# Fitting an antibody to the strands of a Burkholderia RHS repeat protein

A row of beta strands poses a mixed chemical problem. Aromatic and aliphatic side chains need a snug nonpolar cover, while the polar groups beside them need hydrogen-bond partners to replace any water that is displaced. An antibody Fv faced such a site on an RHS repeat domain-containing protein from Burkholderia.

Target sequence: TSGQLTRYIDCSGKASTWAYDERGQLVQFTDAAGNVTRYRYDAGQLAAIRHADNSEEHFERDAEGRLLTHVDALGRRTA

Starting antibody: VH: EVQLVESGGGLVQPGGSLRLSCAASGYTSKNYVLHWVRQAPGKGLEWIGGIFPYRGITIFSPKFKGRFTISADTSKNTAYLQMNSLRAEDTAVYYCARVGSLPAFAYWGQGTLVTVSS VL: DIQMTQSPSSLSASVGDRVTITCRASSSDSDLLVHWYQQKPGKAPKLLIYSASNLQSGVPSRFSGSRSGTDFTLTISSLQPEDFATYYCQQSFEGFTFGQGTKVEIK

In silico complex, binder last:
Amino acid sequence: TSGQLTRYIDCSGKASTWAYDERGQLVQFTDAAGNVTRYRYDAGQLAAIRHADNSEEHFERDAEGRLLTHVDALGRRTA
Amino acid sequence: EVQLVESGGGLVQPGGSLRLSCAASGYTSKNYVLHWVRQAPGKGLEWIGGIFPYRGITIFSPKFKGRFTISADTSKNTAYLQMNSLRAEDTAVYYCARVGSLPAFAYWGQGTLVTVSS
Amino acid sequence: DIQMTQSPSSLSASVGDRVTITCRASSSDSDLLVHWYQQKPGKAPKLLIYSASNLQSGVPSRFSGSRSGTDFTLTISSLQPEDFATYYCQQSFEGFTFGQGTKVEIK
């Protein structure tokens, strides 16, 4: 019952796909080349991004939802 | 509560340009695709395109690609519709909208009127 | 592109009437998602029904929707004065395409 797809066909005939959770948040984007990016949310805040190469970015937050740490896809940390 | 507020409409001459704004509140705007939909006077609804603000990923109806661009500023929870080379047929109320369940447009702004007239 | 052909383009009805509006999709895909909106003059559209038959929160139960093949139907079981408006169907499976609208007028 969660995660619905919208396909979009551009003027060249190539398709991309957008998938949503039951709140309407974007949880997956597939580009015209078939590369899939996934988004995970925690309490309405972005928590992780999984890229097409299976690398991940992470967002760590306090109890108020404020960003404490961002770990990018190369493992680099920013406070 | 989710609110969407459009602004920036007005009178513009053919060939001119105009940038519309959609200010979002009551939710985390970067997590949601924000869409633009227009309606010419006395006519039906027409989807223009949308943007996922976090990465600036856009999609467009083929009719509008090229003359219109969509951008976003996540620090202001605002999306933009840049319209160039405007024509009389672009006269319309422009709405921003956001999906809810089962990608239906559950949330709409009040609309902003763009009039293209010499 | 998936086209949505809405009929009728307008109708006249009296308070208490049963009203039926139909949209036909150009695609028979079983995953097709079709929604219904009400719009009053000078106002933004309001979502009534999502995914053919699900009633949006806050919408009166006299509104219902159904699907048969490529035909999607909005029904108002007993028309009320506040229901005189224009109604649009819209698919969201492949892009976003609206029907041309049905104006419901007082007889």
């Amino acid at each position: 019952t969660s995660g619905q797809l919208t396909r979009y066909i551009d003027c060249s005939g190539k398709a991309s796909t957008w998938a949503y959770d039951e709140r309407g948040q974007l949880v997956q984007f597939t580009d015209a080349a078939g590369n899939v990016t996934r988004y995970r949310y925690d309490a309405g805040q972005l928590a992780a991004i999984r890229h097409a190469d299976n690398s991940e970015e992470h967002f760590e937050r306090d109890a108020e939802g404020r960003l404490l740490t961002h770990v990018d896809a190369l493992g680099r940390r920013t406070a | 509560e989710v609110q969407l507020v459009e602004s920036g409409g007005g009178l513009v001459q053919p060939g001119g340009s105009l940038r519309l704004s959609c200010a979002a509140s009551g939710y985390t705007s970067k997590n949601y695709v924000l869409h633009w939909v227009r309606q010419a006077p006395g006519k039906g609804l027409e989807w223009i395109g949308g943007i996922f603000p976090y990465r600036g990923i856009t999609i467009f109806s083929p009719k509008f690609k090229g003359r219109f661009t969509i951008s976003a500023d996540t620090s202001k929870n605002t999306a933009y519709l840049q319209m160039n080379s405007l024509r009389a047929e672009d006269t319309a109320v422009y709405y921003c909208a956001r999906v809810g369940s089962l990608p239906a447009f559950a949330y709409w702004g009040q609309g902003t009127l763009v009039t293209v007239s010499s | 592109d998936i086209q949505m052909t809405q009929s009728p383009s307008s109708l006249s009805a009296s308070v208490g009437d049963r009203v039926t509006i139909t949209c036909r999709a150009s695609s028979s895909d079983s995953d097709l998602l079709v929604h219904w909106y009400q719009q009053k003059p000078g106002k933004a559209p309001k979502l009534l029904i999502y995914s053919a038959s699900n009633l949006q929160s806050g919408v009166p139960s006299r509104f219902s929707g159904s699907r048969s093949g490529t035909d999607f139907t909005l029904t108002i079981s007993s028309l009320q004065p506040e229901d005189f408006a224009t109604y649009y169907c819209q698919q969201s499976f492949e892009g976003f395409t609206f029907g041309q609208g049905t104006k419901v007028e007082i007889k």

The structures and binding effects described here, however plausible, were computed and not measured. Heavy- and light-chain residues carry the prefixes H: and L:, and residues without a prefix belong to the target. Numbering is sequential along each chain and follows no antibody scheme.

## 1. H:Y54->M and L:L33->I

Introducing H:Y54->M and L:L33->I raised predicted binding greatly over the starting antibody. In CDR-H2, the tyrosine had rested against L46 and I49, whereas methionine lay against Y39 and L46. Neighbouring H:R55 exchanged its salt bridge to E57 for packing and a hydrogen bond with Y39. In CDR-L1, the contact at L:33 moved from Q4 to G3.

Flexible methionine may have let its loop settle around Y39, although neither substitution was tested alone. Both were carried forward in the current lead.

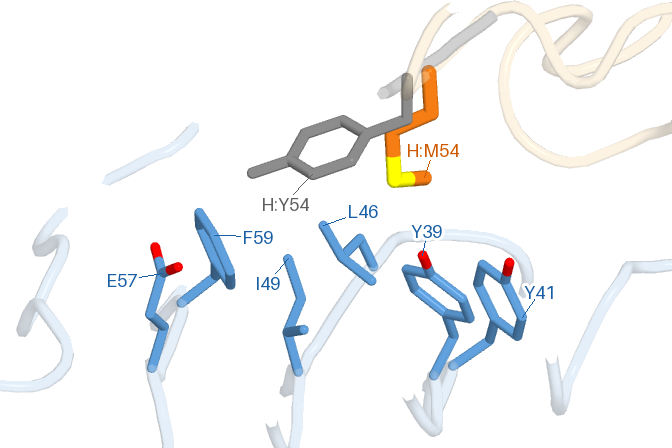
H:Y54->M near Y39, L46, I49 and E57, with the old side chain in gray, the new one in orange and target residues in blue. These views use one predicted model apiece and draw its polar contacts as dashes; the text follows the consensus of the predictions, so the two can differ.

## 2. H:L102->F

The H:L102->F mutant's predicted affinity rose above the current lead's. Leucine at this CDR-H3 position had touched G3, and phenylalanine reached Q4 as well, while H:S101 regained a hydrogen bond to the E22 backbone. Glycine leaves its backbone exposed, which probably suited a broad, flat ring. The substitution was kept.

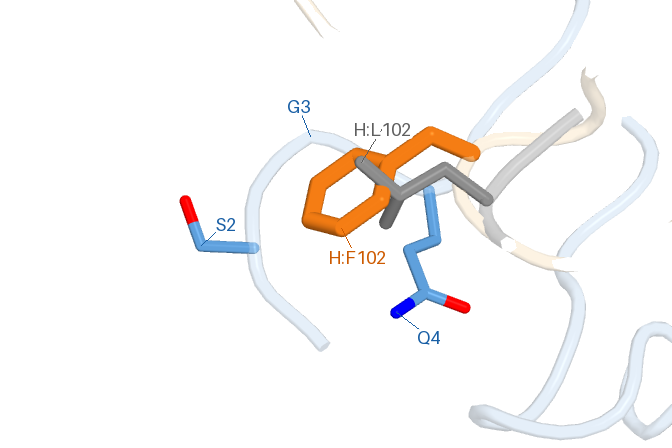
H:L102->F beside S2, G3 and Q4.

## 3. H:N31->H, H:Y32->F and H:F52->D

When H:N31->H, H:Y32->F and H:F52->D went into the binder, computed affinity fell steeply, and the antibody could not be placed reliably. In the lead's CDR-H1, H:N31 had hydrogen-bonded to Q25 and the backbones of L26 and G44, while H:Y32 lay along R23, G24 and Q25. In CDR-H2, H:F52 had covered W18, L26 and Y39. Burying aspartate on that nonpolar patch was a likely cost, though it could not be separated from the other changes.

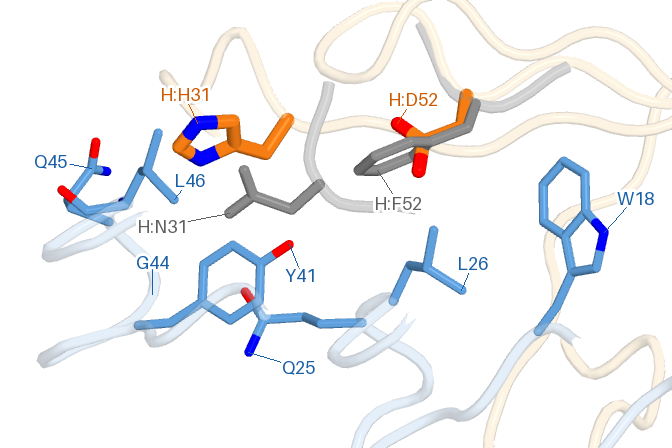
H:N31->H and H:F52->D laid onto the earlier design's pose, near W18, Q25, L26 and G44.

## 4. H:V33->I and H:I59->Y

Following H:V33->I and H:I59->Y, the target was predicted to be bound far more weakly than by the current lead. Isoleucine in CDR-H1 kept valine's contact with W18 and added Y20, and tyrosine in CDR-H2 met Y8 and W18 as its predecessor had. The contacts did not explain the loss, though the larger side chains may have crowded W18.

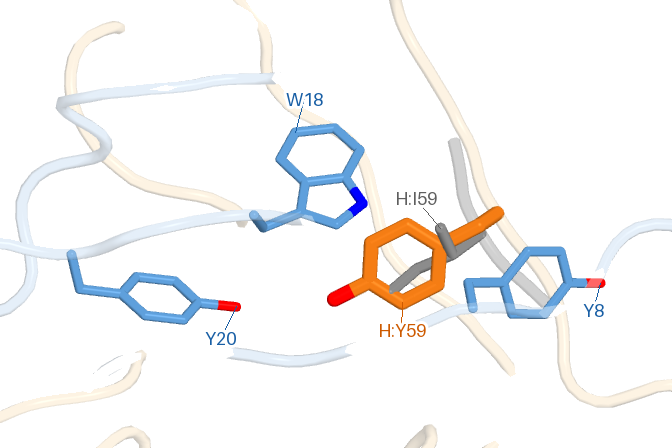
H:I59->Y with Y8, W18 and Y20.

## 5. L:F93->H

With L:F93->H, modelled affinity held about level. This CDR-L3 residue kept its backbone hydrogen bond to R7 but no longer packed against it. Elsewhere, H:M54 picked up Y41 and H:V99 lost G24. A bond between backbones needs no particular ring, which may explain the tolerance. The lead retained phenylalanine.

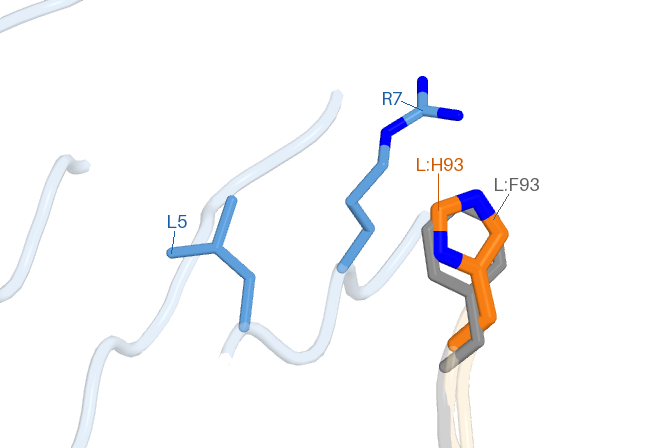
L:F93->H next to L5 and R7.

## 6. H:F52->Y and L:S92->A

For the mutant with H:F52->Y and L:S92->A, the modelled interface bound less well. Tyrosine preserved the contacts with W18, L26 and Y39 and added a hydrogen bond to Y41. In CDR-L3, alanine only grazed L5 and T6, and serine's backbone hydrogen bond to T6 was gone. Either that loss or the cost of stripping water from the new hydroxyl could have outweighed the added bond.

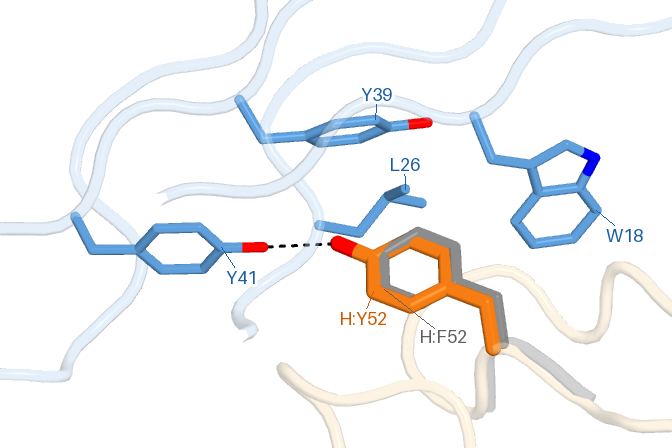
H:F52->Y among W18, L26, Y39 and Y41.

## 7. H:V33->M

Introducing H:V33->M lowered predicted binding sharply and left no dependable model of the complex. Valine had sat against W18, and this time the substitution came alone. As in mutant 4, the result suggested little room for anything larger beside the tryptophan.

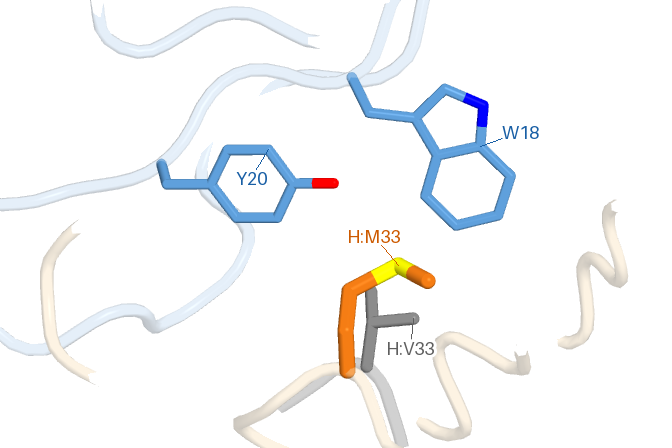
H:V33->M overlaid on the earlier design's pose, beside W18 and Y20.

## 8. H:G100->E, H:F102->N and L:F93->Y

With H:G100->E, H:F102->N and L:F93->Y, the mutant's expected affinity sank far below the current lead's, and its position on the target was uncertain. In CDR-H3, H:G100 had skimmed R23 and G24, and H:F102 had covered G3 and Q4. Charged bulk in place of glycine, or a small amide in place of the ring, seemed a likelier cause than the conservative light-chain change beside R7.

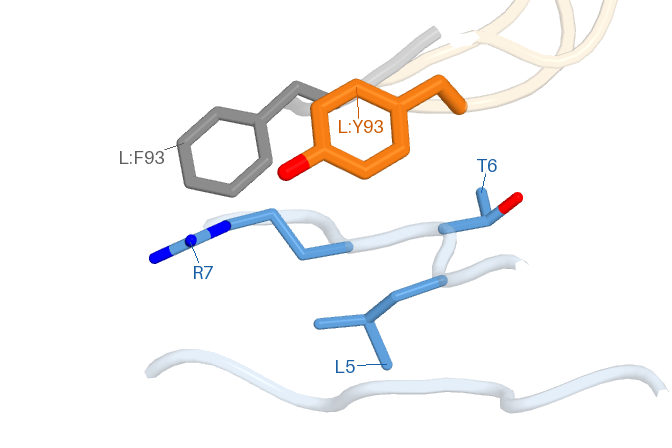
L:F93->Y alongside L5, T6 and R7.

## 9. H:S101->L, H:F102->L and L:F96->Y

When H:S101->L, H:F102->L and L:F96->Y were put into the binder, predicted affinity dropped heavily, with no trustworthy pose to inspect. Leucine at H:101 lacked the hydroxyl of the serine that had bonded to the E22 backbone, and leucine at H:102 reversed mutant 2. In CDR-L3, tyrosine added a hydroxyl to a ring that had pressed on T6. Any of these could have contributed.

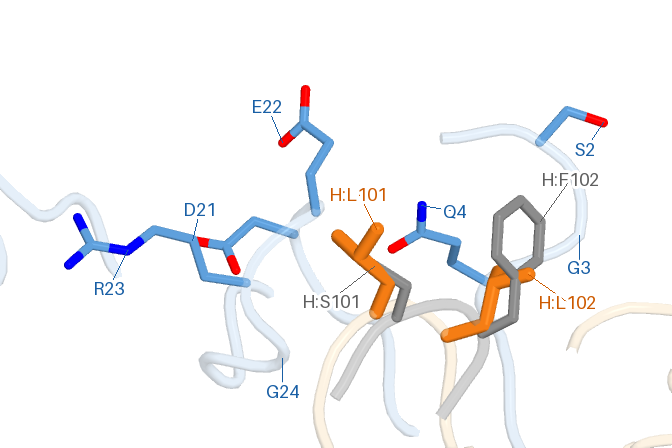
H:F102->L and H:S101->L laid onto the earlier design's pose, near G3, Q4 and E22.

## 10. H:P103->F

Following H:P103->F, the target was expected to be held much less tightly than by the current lead. Proline in CDR-H3 had contacted Y20, and phenylalanine reached Q4 and L5 too. L:F93 gained a backbone hydrogen bond to T6, but L:F96 lost its packing there. The wider reach apparently did not make up for losing proline's restraint on the loop, or for disturbing the light chain.

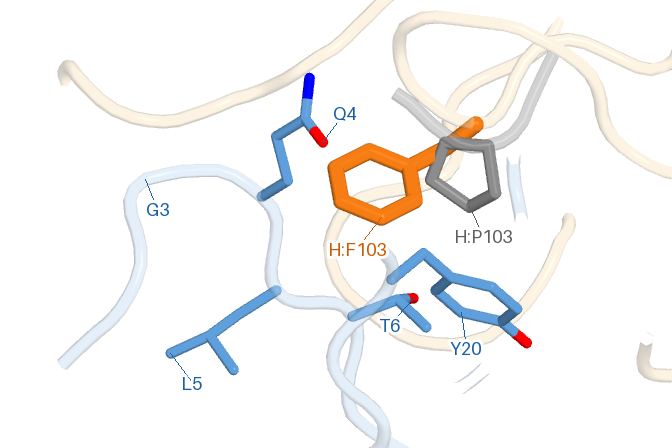
H:P103->F with Q4, L5, T6 and Y20.

## 11. H:V99->G, L:I33->Q and L:G95->D

As a result of H:V99->G, L:I33->Q and L:G95->D, computed affinity increased. Glycine in CDR-H3 gave up valine's packing on Y20 and G24 and merely brushed R23 and G24. Glutamine moved the CDR-L1 contact from G3 to Q4, and aspartate in CDR-L3 preserved the backbone bond with R7. H:P103 gained contact with T6, while L:S92 lost its bond to that residue.

In this model H:F102 also reached D21 and E22, so removing valine may have let CDR-H3 reseat itself. No single substitution could be credited, and all three passed into the new lead.

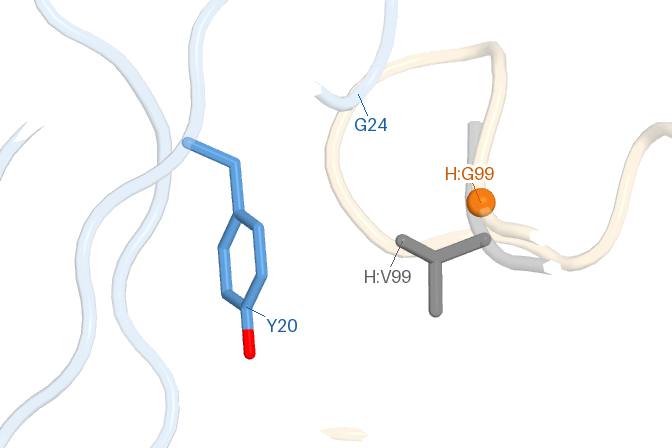
H:V99->G beside Y20 and G24.

## 12. H:Y32->P, H:P103->D and L:F96->E

For the mutant carrying H:Y32->P, H:P103->D and L:F96->E, the interface was predicted to bind far worse, and its geometry was unresolved. H:Y32 had covered G24 and Q25, H:P103 had met T6 and Y20, and L:F96 had also leaned on T6. Two carboxylates there would probably be costly to bury and repel each other, while proline may have distorted CDR-H1.

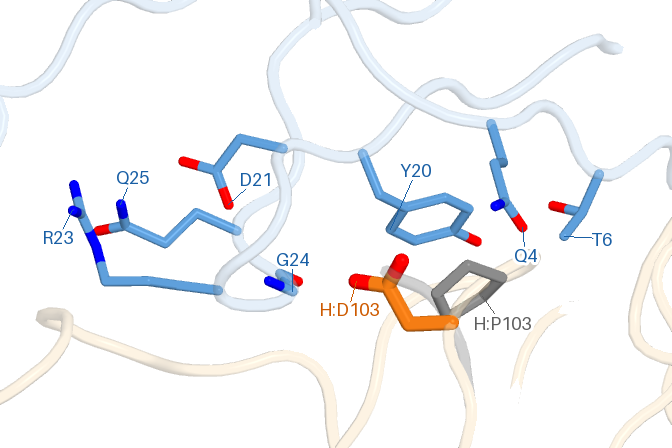
H:P103->D superimposed on the earlier design's pose, near Q4, T6 and Y20.

## 13. H:F52->K, H:M54->L and H:F102->M

Introducing H:F52->K, H:M54->L and H:F102->M greatly reduced predicted binding, and no convincing complex emerged. As in mutant 3, a charge replaced the ring over W18, L26 and Y39, hinting that neither sign suited this patch. The branched leucine near Y39 and L46, or the loss of the CDR-H3 ring, may have added to the cost.

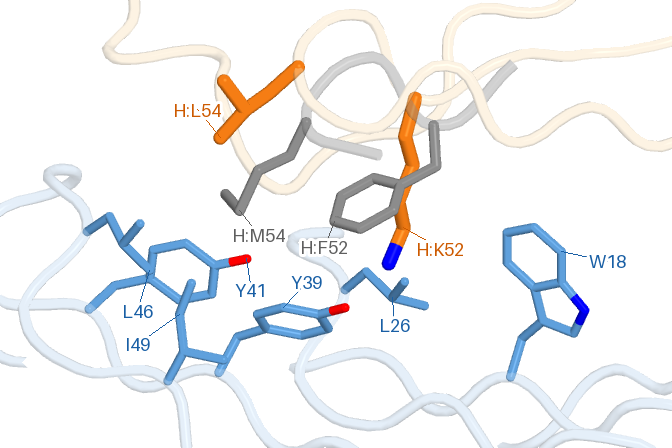
H:F52->K and H:M54->L laid onto the earlier design's pose, among W18, L26, Y39 and L46.

## 14. H:Y32->F, H:M54->Y and H:F102->G

With H:Y32->F, H:M54->Y and H:F102->G, the mutant's modelled affinity fell far below the current lead's. Phenylalanine at H:32 still met G24 and Q25, and tyrosine at H:54 added I49 to Y39 and L46. Glycine kept the backbone bond to E22 but lost the ring's packing against G3, Q4, D21 and E22, although H:P103 picked up Q4. The missing ring was the most visible explanation, but it was not tested separately.

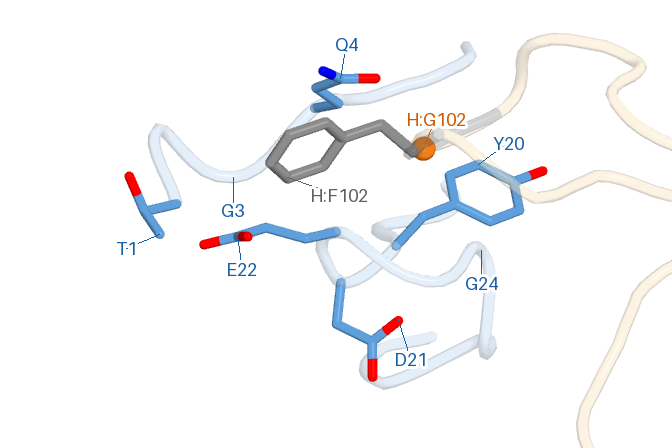
H:F102->G with G3, Q4, D21 and E22.

## 15. H:N31->H, L:S92->N and L:E94->Y

When the binder received H:N31->H, L:S92->N and L:E94->Y, expected affinity plunged, and the pose became unreliable. L:S92 had hardly touched the target, but L:E94 in CDR-L3 had formed a salt bridge with R7 that tyrosine could not reproduce. Histidine may also have fitted poorly into asparagine's hydrogen-bond network around Q25 and G44.

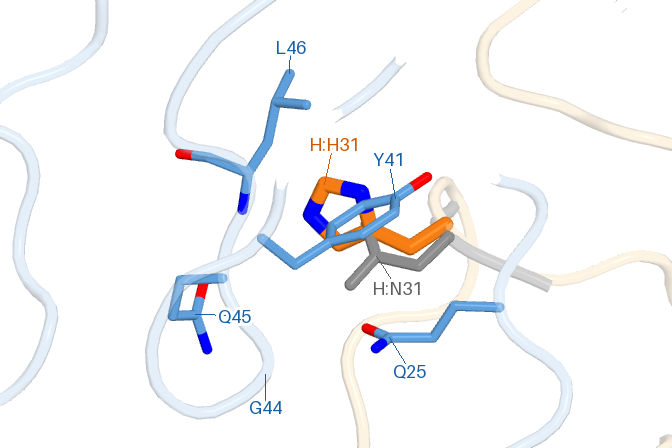
H:N31->H overlaid on the earlier design's pose, near Q25, Y41 and G44.

## 16. H:Y32->D and L:F93->P

Following H:Y32->D and L:F93->P, predicted binding was far weaker than the current lead's, with no well-defined placement. Aspartate removed the ring that had lain over G24 and Q25. Proline, which restricts the backbone and lacks an amide hydrogen, may have disrupted the pairing with R7 that histidine had preserved in mutant 5.

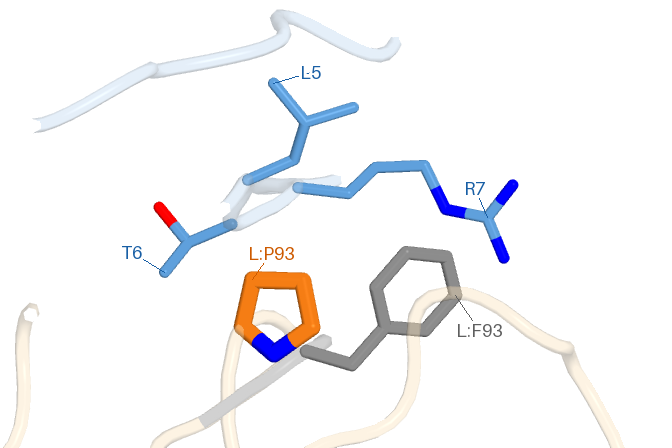
L:F93->P laid onto the earlier design's pose, beside L5, T6 and R7.

## 17. H:F102->I and L:E94->D

As a result of H:F102->I and L:E94->D, computed affinity decreased sharply, and the antibody shifted on the target. Isoleucine retained only G3, losing Q4, D21 and E22 along with the backbone bond to E22. Aspartate lost both the R7 salt bridge and the packing against I9. One substitution conserved hydrophobicity and the other charge, so shape or reach probably mattered.

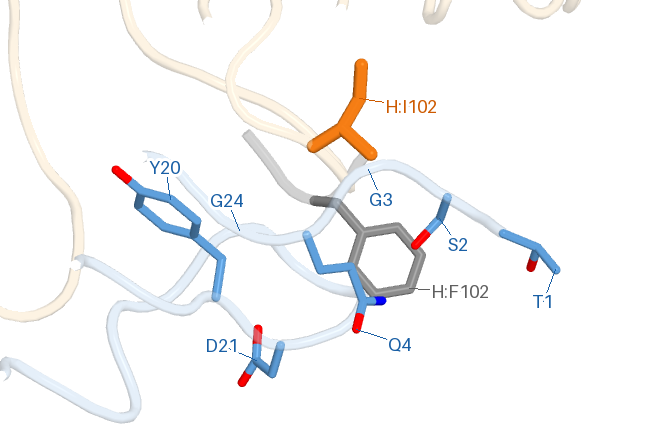
H:F102->I near G3, Q4, Y20 and D21.

## The best design and what this target wants

Mutant 11 was the best design overall, with predicted binding far above that of the starting antibody. It carried H:Y54->M, H:V99->G, H:L102->F, L:L33->Q (by way of isoleucine) and L:G95->D.

Final antibody: VH: EVQLVESGGGLVQPGGSLRLSCAASGYTSKNYVLHWVRQAPGKGLEWIGGIFPMRGITIFSPKFKGRFTISADTSKNTAYLQMNSLRAEDTAVYYCARGGSFPAFAYWGQGTLVTVSS VL: DIQMTQSPSSLSASVGDRVTITCRASSSDSDLQVHWYQQKPGKAPKLLIYSASNLQSGVPSRFSGSRSGTDFTLTISSLQPEDFATYYCQQSFEDFTFGQGTKVEIK

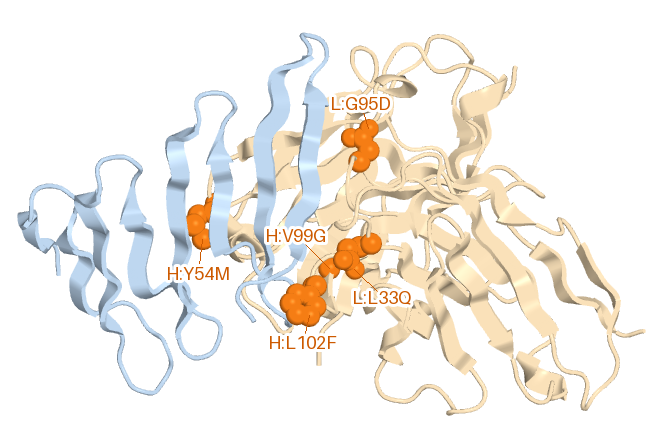
The final complex, with the target in pale blue, the binder in pale orange and the side chains that differ from the start as orange spheres.

The predictions favored a closely sized nonpolar cover for the strands: compact H:V33 against W18, the H:F52 ring over W18, L26 and Y39, flexible H:M54 at Y39 and L46, and H:I59 beside Y8. In CDR-H3 they favored a flat ring at H:102 over G3 and Q4, and proline at H:103 against Y20. Single substitutions supported the choices at H:33, H:102 and H:103, while the others rested on combined changes.

Around that cover, the favored designs kept well-placed polar partners: the H:N31 amide near Q25 and G44, a glutamate at L:94 long enough to reach R7, and a CDR-L3 backbone free to pair with the same arginine. The predictions disfavored extra bulk at H:33 or H:103, and mutants that put charges on packed surfaces, removed the H:102 ring or brought proline into H:32 or L:93. Added contacts alone were no guarantee of better predicted binding.